Side-chain replacements in a minibinder against a bacterial DUF7448 domain-containing protein

Target sequence: MSVTIIREMLGQTFCSVYDDRNTNELKLEVNYDHYFLFHHGQDCCESVVIGDIDGDLEDLTGTPITMAEVVTESGDDGNGGSHTWTFFKFATAKGSVTVRWVGESNGYYSESVSLRIVQELNF

Starting binder sequence: NRNKARRERHKRLKEYTKEIQAAYNKLNPESQELVKKTHKLVTRVHNKTGDEKVVKRFAEVLKELAKDERKVGLLREFHEYLEERDKELNQ

Modelled complex:
Amino acid sequence: MSVTIIREMLGQTFCSVYDDRNTNELKLEVNYDHYFLFHHGQDCCESVVIGDIDGDLEDLTGTPITMAEVVTESGDDGNGGSHTWTFFKFATAKGSVTVRWVGESNGYYSESVSLRIVQELNF
Amino acid sequence: NRNKARRERHKRLKEYTKEIQAAYNKLNPESQELVKKTHKLVTRVHNKTGDEKVVKRFAEVLKELAKDERKVGLLREFHEYLEERDKELNQ
């Protein structure tokens, strides 16, 4: 995941923001054909899920994003297990939201969160 | 299930955008310019209402125009409809 690409959220106004705990995706829609997707591309045996959302995702809609940051914290349990916590911090004039992801593996698989920016139409 | 409905809606919208792109690529430059303007109105109306039928209709109109360039009137009519609807939504 590139820190540079999360910066693309600054100044962007989203019409819809929601999480899906069944697919472990966070989607921020600019319009019907343009959206930002936070997700994990599964490699094998790791677990990367949304663990916690602090704040109201609706506060990220209708007005421009003023803060979009990522902080990671990693460690291991001493038995070959590994974990990574990824905190995304977003804000608008309406409020702020922190989304925490929990990644766990045997140390050999990615525990990271990816951001994908999708634009379907190329006019 | 709300999230399942959202995923199915997303899948449908993605199919409509594929159809829109394919049709757009076949159009003459003058029609393409009108499509770009109409797309902006589709975006505004959809963002205000959540009504995916507007996007579906956009795809349908473009597909007809791609088959027969003489049908540009359908696109103009749809554009005018969107202008009126957008105006009503701002009241």
């Amino acid at each position: 995941m590139s820190v540079t690409i999360i910066r693309e959220m600054l100044g962007q106004t989203f019409c819809s923001v929601y999480d899906d705990r069944n697919t472990n995706e966070l989607k921020l829609e600019v319009n019907y054909d343009h959206y930002f997707l936070f997700h994990h591309g599964q490699d094998c045996c790791e677990s990367v899920v949304i663990g916690d959302i602090d704040g109201d995702l609706e506060d990220l809609t209708g007005t421009p994003i003023t803060m979009a940051e990522v902080v990671t914290e990693s460690g291991d349990d001493g038995n070959g297990g590994s974990h990574t916590w990824t905190f995304f911090k977003f804000a608008t004039a309406k409020g702020s939201v922190t989304v925490r992801w929990v990644g766990e593996s045997n140390g050999y698989y990615s525990e990271s969160v990816s951001l994908r920016i999708v634009q379907e139409l190329n006019f | 299930n709300r999230n399942k409905a959202r995923r199915e809606r997303h899948k449908r919208l993605k199919e409509y955008t594929k159809e829109i792109q394919a049709a757009y690529n076949k159009l003459n430059p003058e029609s393409q310019e009108l499509v770009k303007k109409t797309h902006k109105l589709v975006t505004r109306v959809h963002n205000k209402t959540g009504d995916e039928k507007v996007v579906k209709r956009f795809a349908e109109v473009l597909k007809e125009l791609a088959k027969d360039e003489r049908k540009v009137g359908l696109l103009r009519e749809f554009h005018e409809y969107l202008e009126e609807r957008d105006k009503e939504l701002n009241q």

All structures and effects described here come from computation, and none was measured by experiment.

1. Tyr24Glu replaces a tyrosine in the binder's first helix that rests against the target's Phe123. The thing to know about this replacement is that it greatly weakens the predicted interaction. No reliable pose emerges, probably because a charged carboxylate makes a poor neighbour for a phenyl ring.

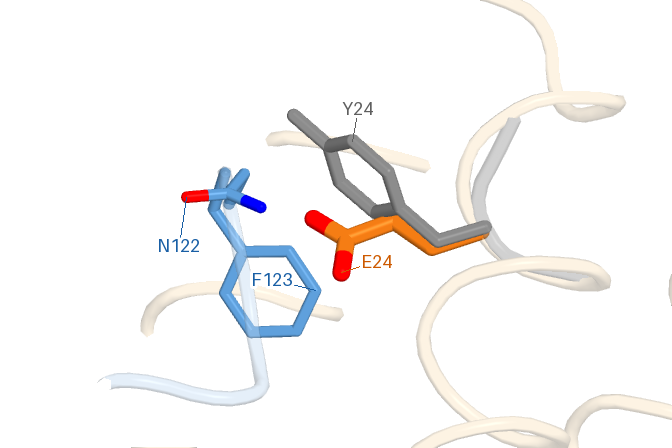
Tyr24Glu, overlaid on the earlier pose beside target Asn122 and Phe123, with the old side chain gray, the new one orange and target residues blue. Each close-up shows one of several predicted models, with close polar atoms joined by dashes; only those that persist from model to model count as bonds in the text.

2. Phe58Leu changes a third-helix residue that only grazes the target's Tyr32. Compared with the best design so far, still the starting binder, it produces equivalent predicted binding and is not kept. Leucine grazes Tyr32 too, suggesting that this marginal contact needs no ring.

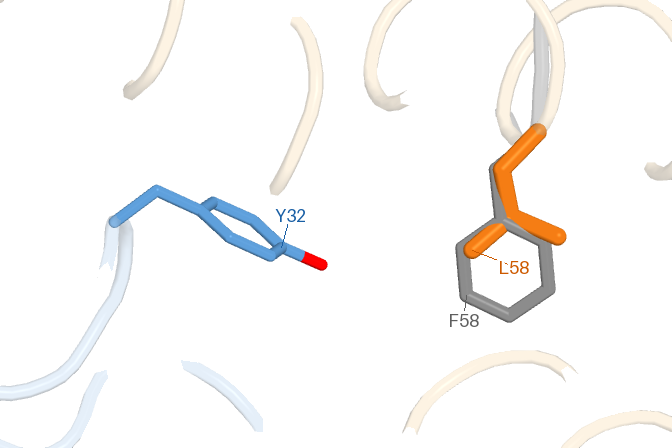
Phe58Leu near target Tyr32.

3. His39Val and Asn47Leu both alter the second helix. His39 hydrogen-bonds to the target's Tyr32 and lies against Tyr32 and Phe123, while Asn47 touches the target's Cys15 and Asn31 and bonds to its Val30 backbone. Against the best design so far, the pair is predicted to be far worse. The model finds no dependable pose. Neither new side chain can hydrogen-bond, but their effects cannot be separated.

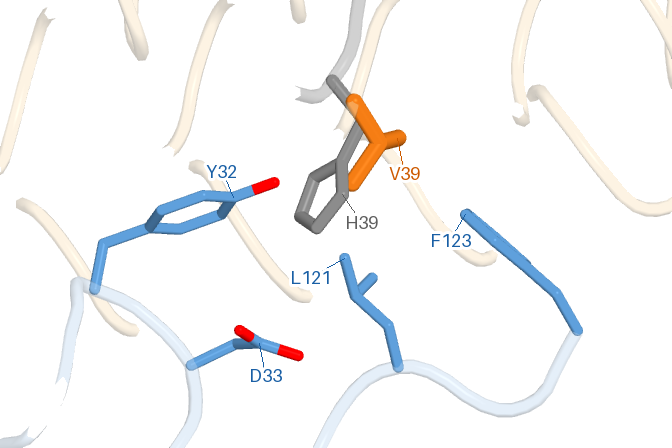
His39Val with target Tyr32, Asp33, Leu121 and Phe123.

4. Tyr24Asp returns to the tyrosine beside the target's Phe123. All told, this variant is predicted to bind far more weakly. Its placement is again uncertain, and the likely cause is the same: a negative charge against a nonpolar ring.

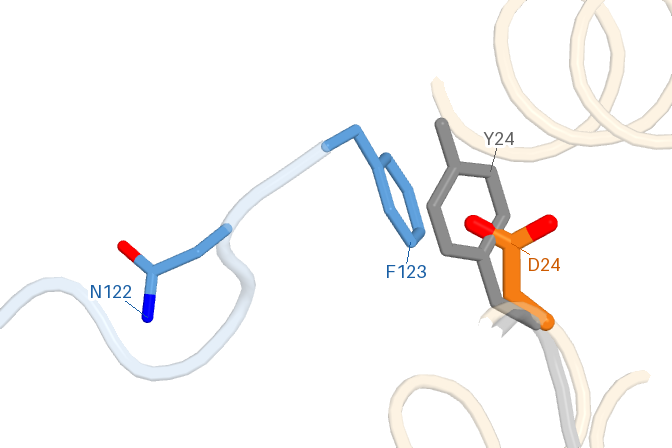
Tyr24Asp, overlaid on the earlier pose, with target Asn122 and Phe123.

5. Lys14Tyr replaces a first-helix lysine that lies against the target's Glu120. This leaves the predicted interaction essentially alone, and the starting binder stays. Tyrosine also touches Glu120, so the lysine's positive charge seems to contribute little.

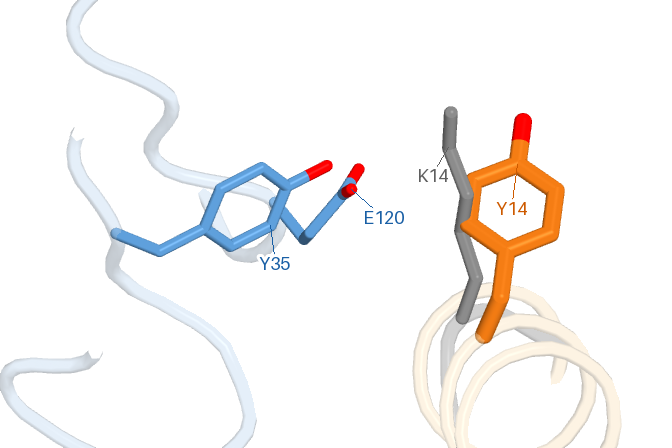
Lys14Tyr with target Tyr35 and Glu120.

6. Gln21Thr and Asn47Ile come together. Gln21, in the first helix, touches the target's Asn122 and bonds to its backbone, as Asn47 does at the target's Val30. Compared with the best design so far, the pair produces looser predicted binding. Thr21 merely brushes the target's Leu121, and Ile47 retains only the contact with Asn31. Losing both hydrogen bonds may explain the result, though neither replacement can be blamed individually.

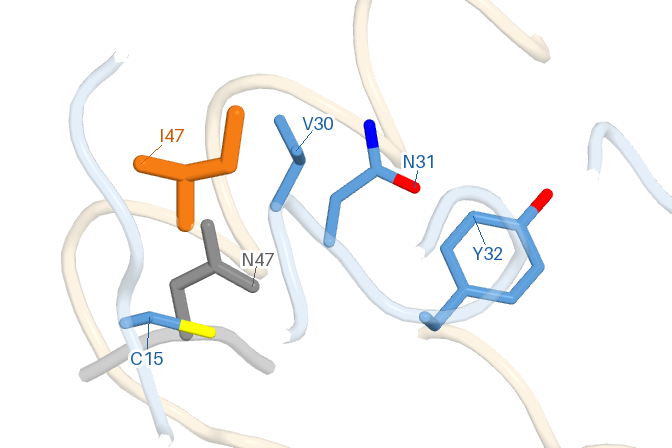
Asn47Ile with target Cys15, Val30, Asn31 and Tyr32.

7. Val55Phe enlarges a third-helix residue that sits against the target's Tyr32. The prediction is worse than for the best design so far. Phe55 makes no lasting target contact, and the binder's Thr17 and His39 both lose Tyr32. The bulky ring probably disturbs the way the helices enclose that tyrosine.

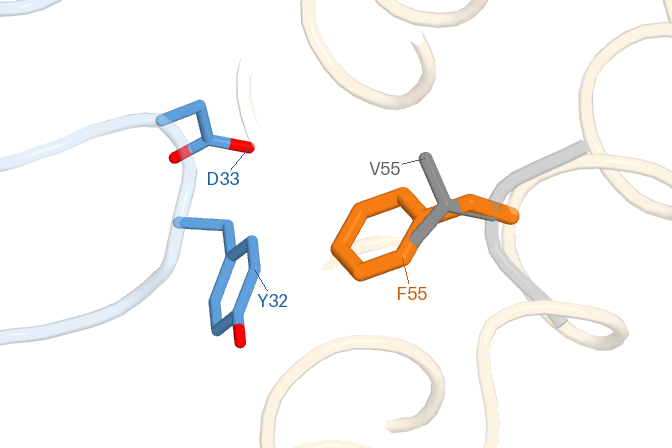
Val55Phe with target Tyr32 and Asp33.

8. Val55Gln puts a polar side chain at the same contact with the target's Tyr32. All told, the variant is expected to bind more weakly. Glutamine still reaches Tyr32, but the binder's Thr17 again loses it. A compact, nonpolar residue seems to fit here best.

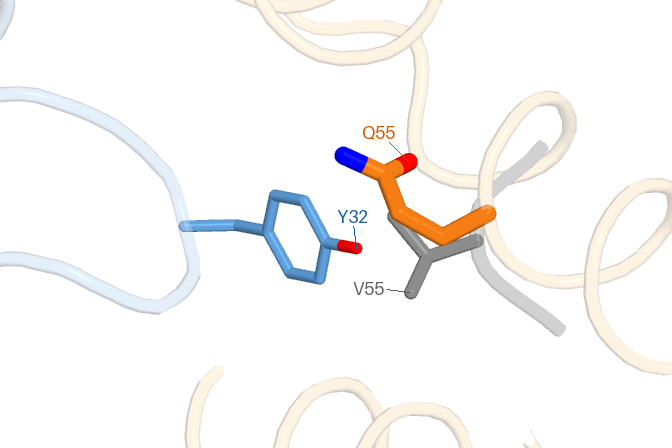
Val55Gln beside target Tyr32.

9. Asn47Trp and Phe58Tyr replace the asparagine at the target's Cys15, Val30 and Asn31 and the phenylalanine on the fringe of its Tyr32. Together they greatly weaken the predicted interaction. Trp47 gives up the asparagine's contacts for the target's Thr13, while Tyr58 just brushes Tyr32 and Phe123. Tryptophan may be too large for the site, although this round does not isolate it.

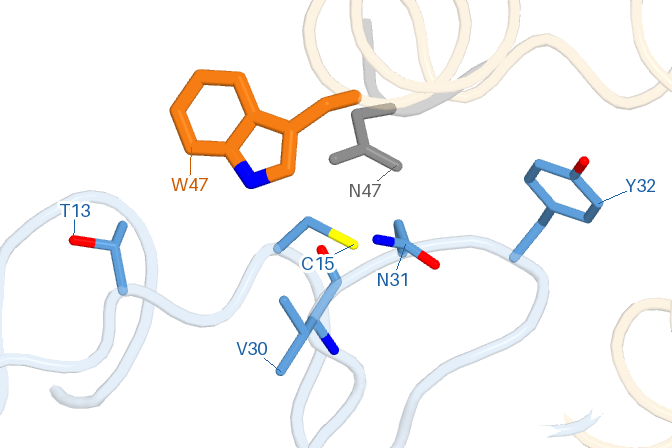
Asn47Trp with target Thr13, Cys15, Val30, Asn31 and Tyr32.

10. His10Arg and His46Tyr replace two histidines. His10, in the first helix, hydrogen-bonds to the target's Lys27 and Tyr35, and His46, in the second, lies against its Tyr32. Compared with the starting binder, the pair produces tighter predicted binding and becomes the best design so far. Arg10 forms a salt bridge with the target's Glu29, bonds to the Tyr32 backbone and still touches Tyr35. Tyr46 spreads across the target's Cys15, Asn31 and Tyr32, and the binder's Arg6 and Arg9 gain salt bridges to target Glu58 and Glu29, respectively. Charge pairing and broader packing could both help, so the credit belongs to the pair.

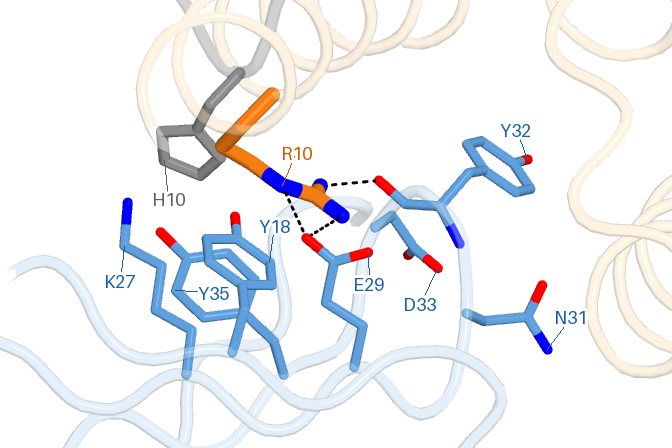
His10Arg with target Tyr18, Lys27, Glu29, Asn31, Tyr32, Asp33 and Tyr35.

11. Gln21Asn shortens the side chain that bonds to the target's Asn122 backbone. Against the new best design, the prediction is far worse. No convincing pose is found. The shorter amide may not reach its partner, and asparagine suits helices poorly, but there are no contacts to confirm either explanation.

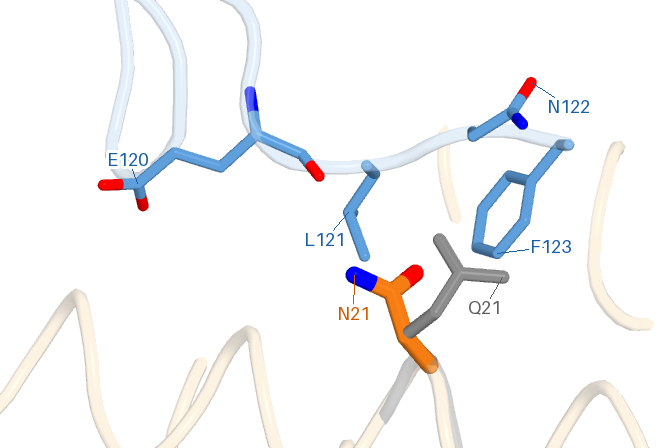
Gln21Asn, overlaid on the earlier pose, with target Glu120, Leu121, Asn122 and Phe123.

12. Tyr24Leu exchanges the ring beside the target's Phe123 for an aliphatic side chain. All told, the variant is predicted to bind far more weakly. Leucine still touches Phe123, but the binder's neighbouring Ile20 no longer does. Being nonpolar is apparently not enough, and leucine's shape may unsettle the local packing.

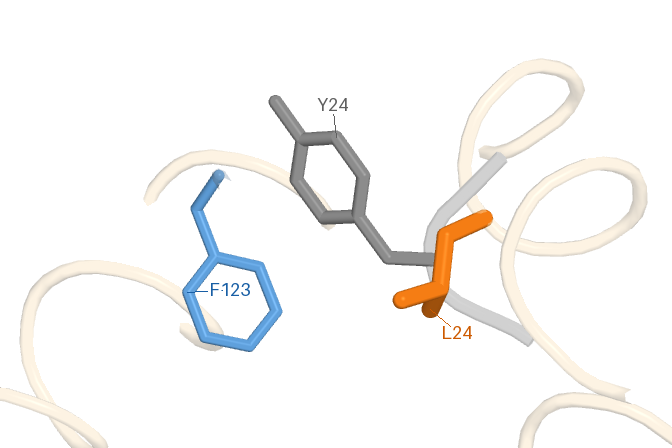
Tyr24Leu beside target Phe123, with the old binder overlaid on the new pose.

13. Arg6Gly and Tyr24Lys both alter the first helix. Arg6 lies on the target's Tyr18 and pairs with its Glu58, while Tyr24 meets its Phe123. The combination severely weakens the predicted interaction. No trustworthy pose remains, and either the lost salt bridge or the charge beside Phe123 could be responsible.

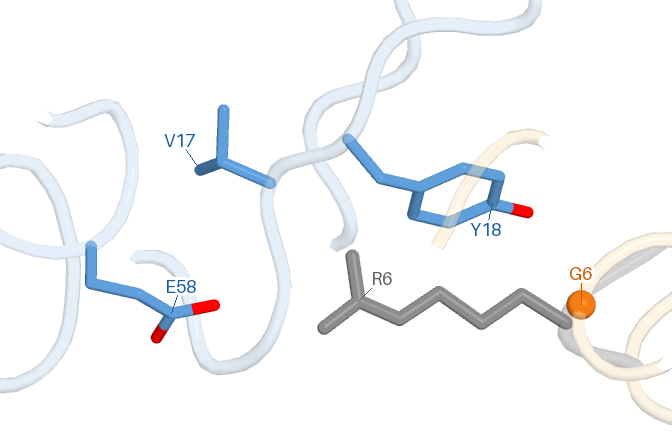
Arg6Gly, overlaid on the earlier pose, with target Val17, Tyr18 and Glu58.

14. Lys14Gly removes a side chain that now only skims the target's Glu120. Compared with the best design so far, it produces tighter predicted binding and is carried forward. Glycine itself hardly touches Glu120, but the binder's Arg10 gains a salt bridge to it. Removing the lysine plausibly clears room for the arginine, which was absent when tyrosine was tried here.

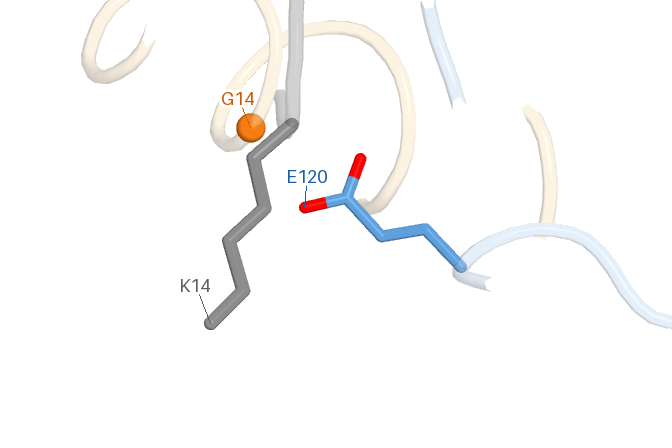
Lys14Gly near target Glu120.

15. Asn47Pro replaces the asparagine that bonds to the target's Val30 backbone and touches its Asn31. The prediction is better than for the best design so far, and proline is kept. Pro47 fits against the target's Cys15 and Asn31, and the binder's Thr43 regains a backbone hydrogen bond to Asn31 lost in the previous round. The bond to Val30 thus appears dispensable. A compact, rigid ring may suit this spot better than the larger side chains tried earlier, though each of those came with a second replacement.

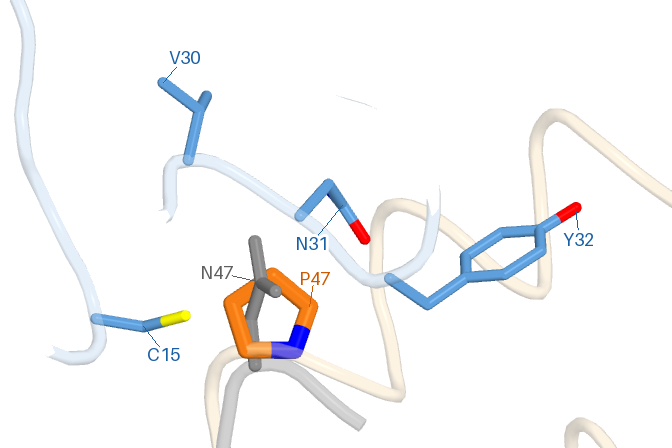
Asn47Pro with target Cys15, Val30, Asn31 and Tyr32.

16. Tyr24Val places a small, branched residue where tyrosine meets the target's Phe123. All told, the variant is predicted to bind no differently and is not adopted. Valine touches Phe123, and the binder's Ile20 keeps its contact, so an aromatic ring seems unnecessary in this design. The contacts do not fully explain why leucine, tried in an earlier design, fared so much worse.

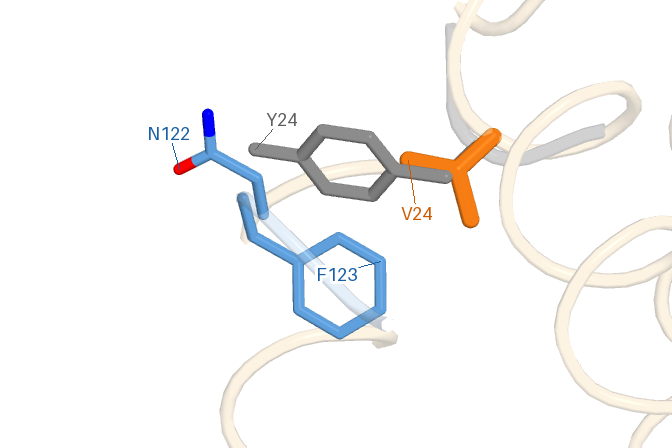
Tyr24Val with target Asn122 and Phe123.

17. Gln21Thr and Val42Leu replace the glutamine bonded to the target's Asn122 and a second-helix valine against its Tyr32. The pair leaves the predicted interaction about the same and is not kept. Thr21 only brushes the target's Glu120 and Leu121, while Leu42 maintains the Tyr32 contact. Unless leucine offsets a loss, the bond to Asn122 is not essential, and its absence alone would not explain round 11.

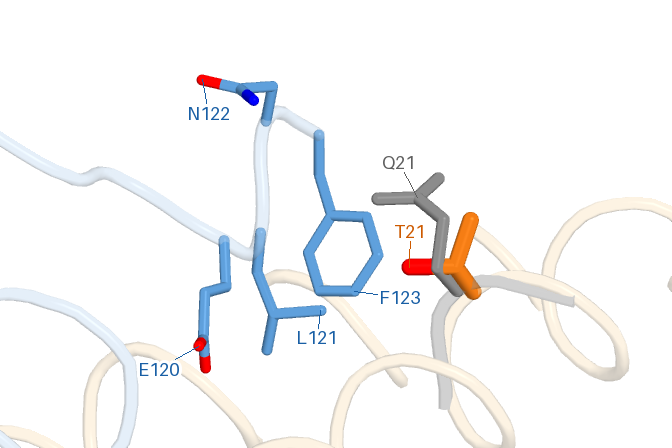
Gln21Thr with target Glu120, Leu121, Asn122 and Phe123.

The best design overall comes from round 15. It carries His10Arg, Lys14Gly, His46Tyr and Asn47Pro and is predicted to bind far better than the starting binder, with a confidently modelled interface.

Final binder sequence: NRNKARRERRKRLGEYTKEIQAAYNKLNPESQELVKKTHKLVTRVYPKTGDEKVVKRFAEVLKELAKDERKVGLLREFHEYLEERDKELNQ

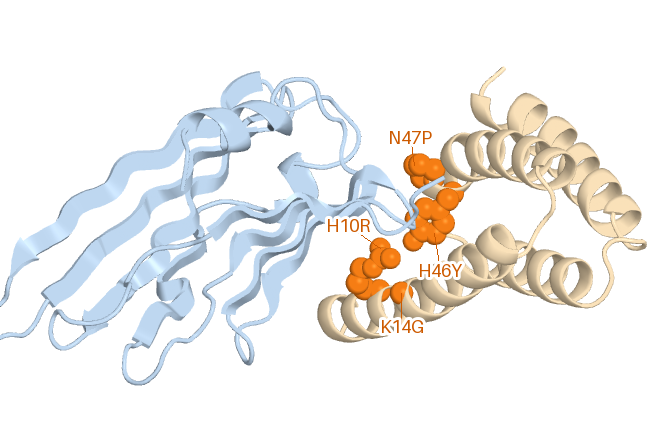
The final complex, with the target pale blue, the binder pale orange and the side chains that differ from the start as orange spheres.

The predictions favor a binder that encloses two aromatic residues in the target's loops. Target Tyr32 is surrounded by the binder's Leu13, Thr17, His39, Val42, Tyr46 and Val55, with His39 supplying a hydrogen bond and position 55 preferring compact valine to phenylalanine or glutamine. Target Phe123 is held by the binder's Ile20, Tyr24, Val35, Lys36 and His39. Tyrosine or valine serves at position 24, whereas charged residues and leucine are best avoided. Nearby, position 21 does well with glutamine and poorly with asparagine.

The models also favor arginines along the first helix to meet the target's acidic residues: binder Arg2 and Arg6 at Glu58, Arg7 at Asp20, and Arg10 at Glu29 and Glu120, apparently helped by glycine at position 14. Against the target's Cys15 and Asn31, they favor proline at binder position 47, where every larger replacement tried belonged to a poorer design.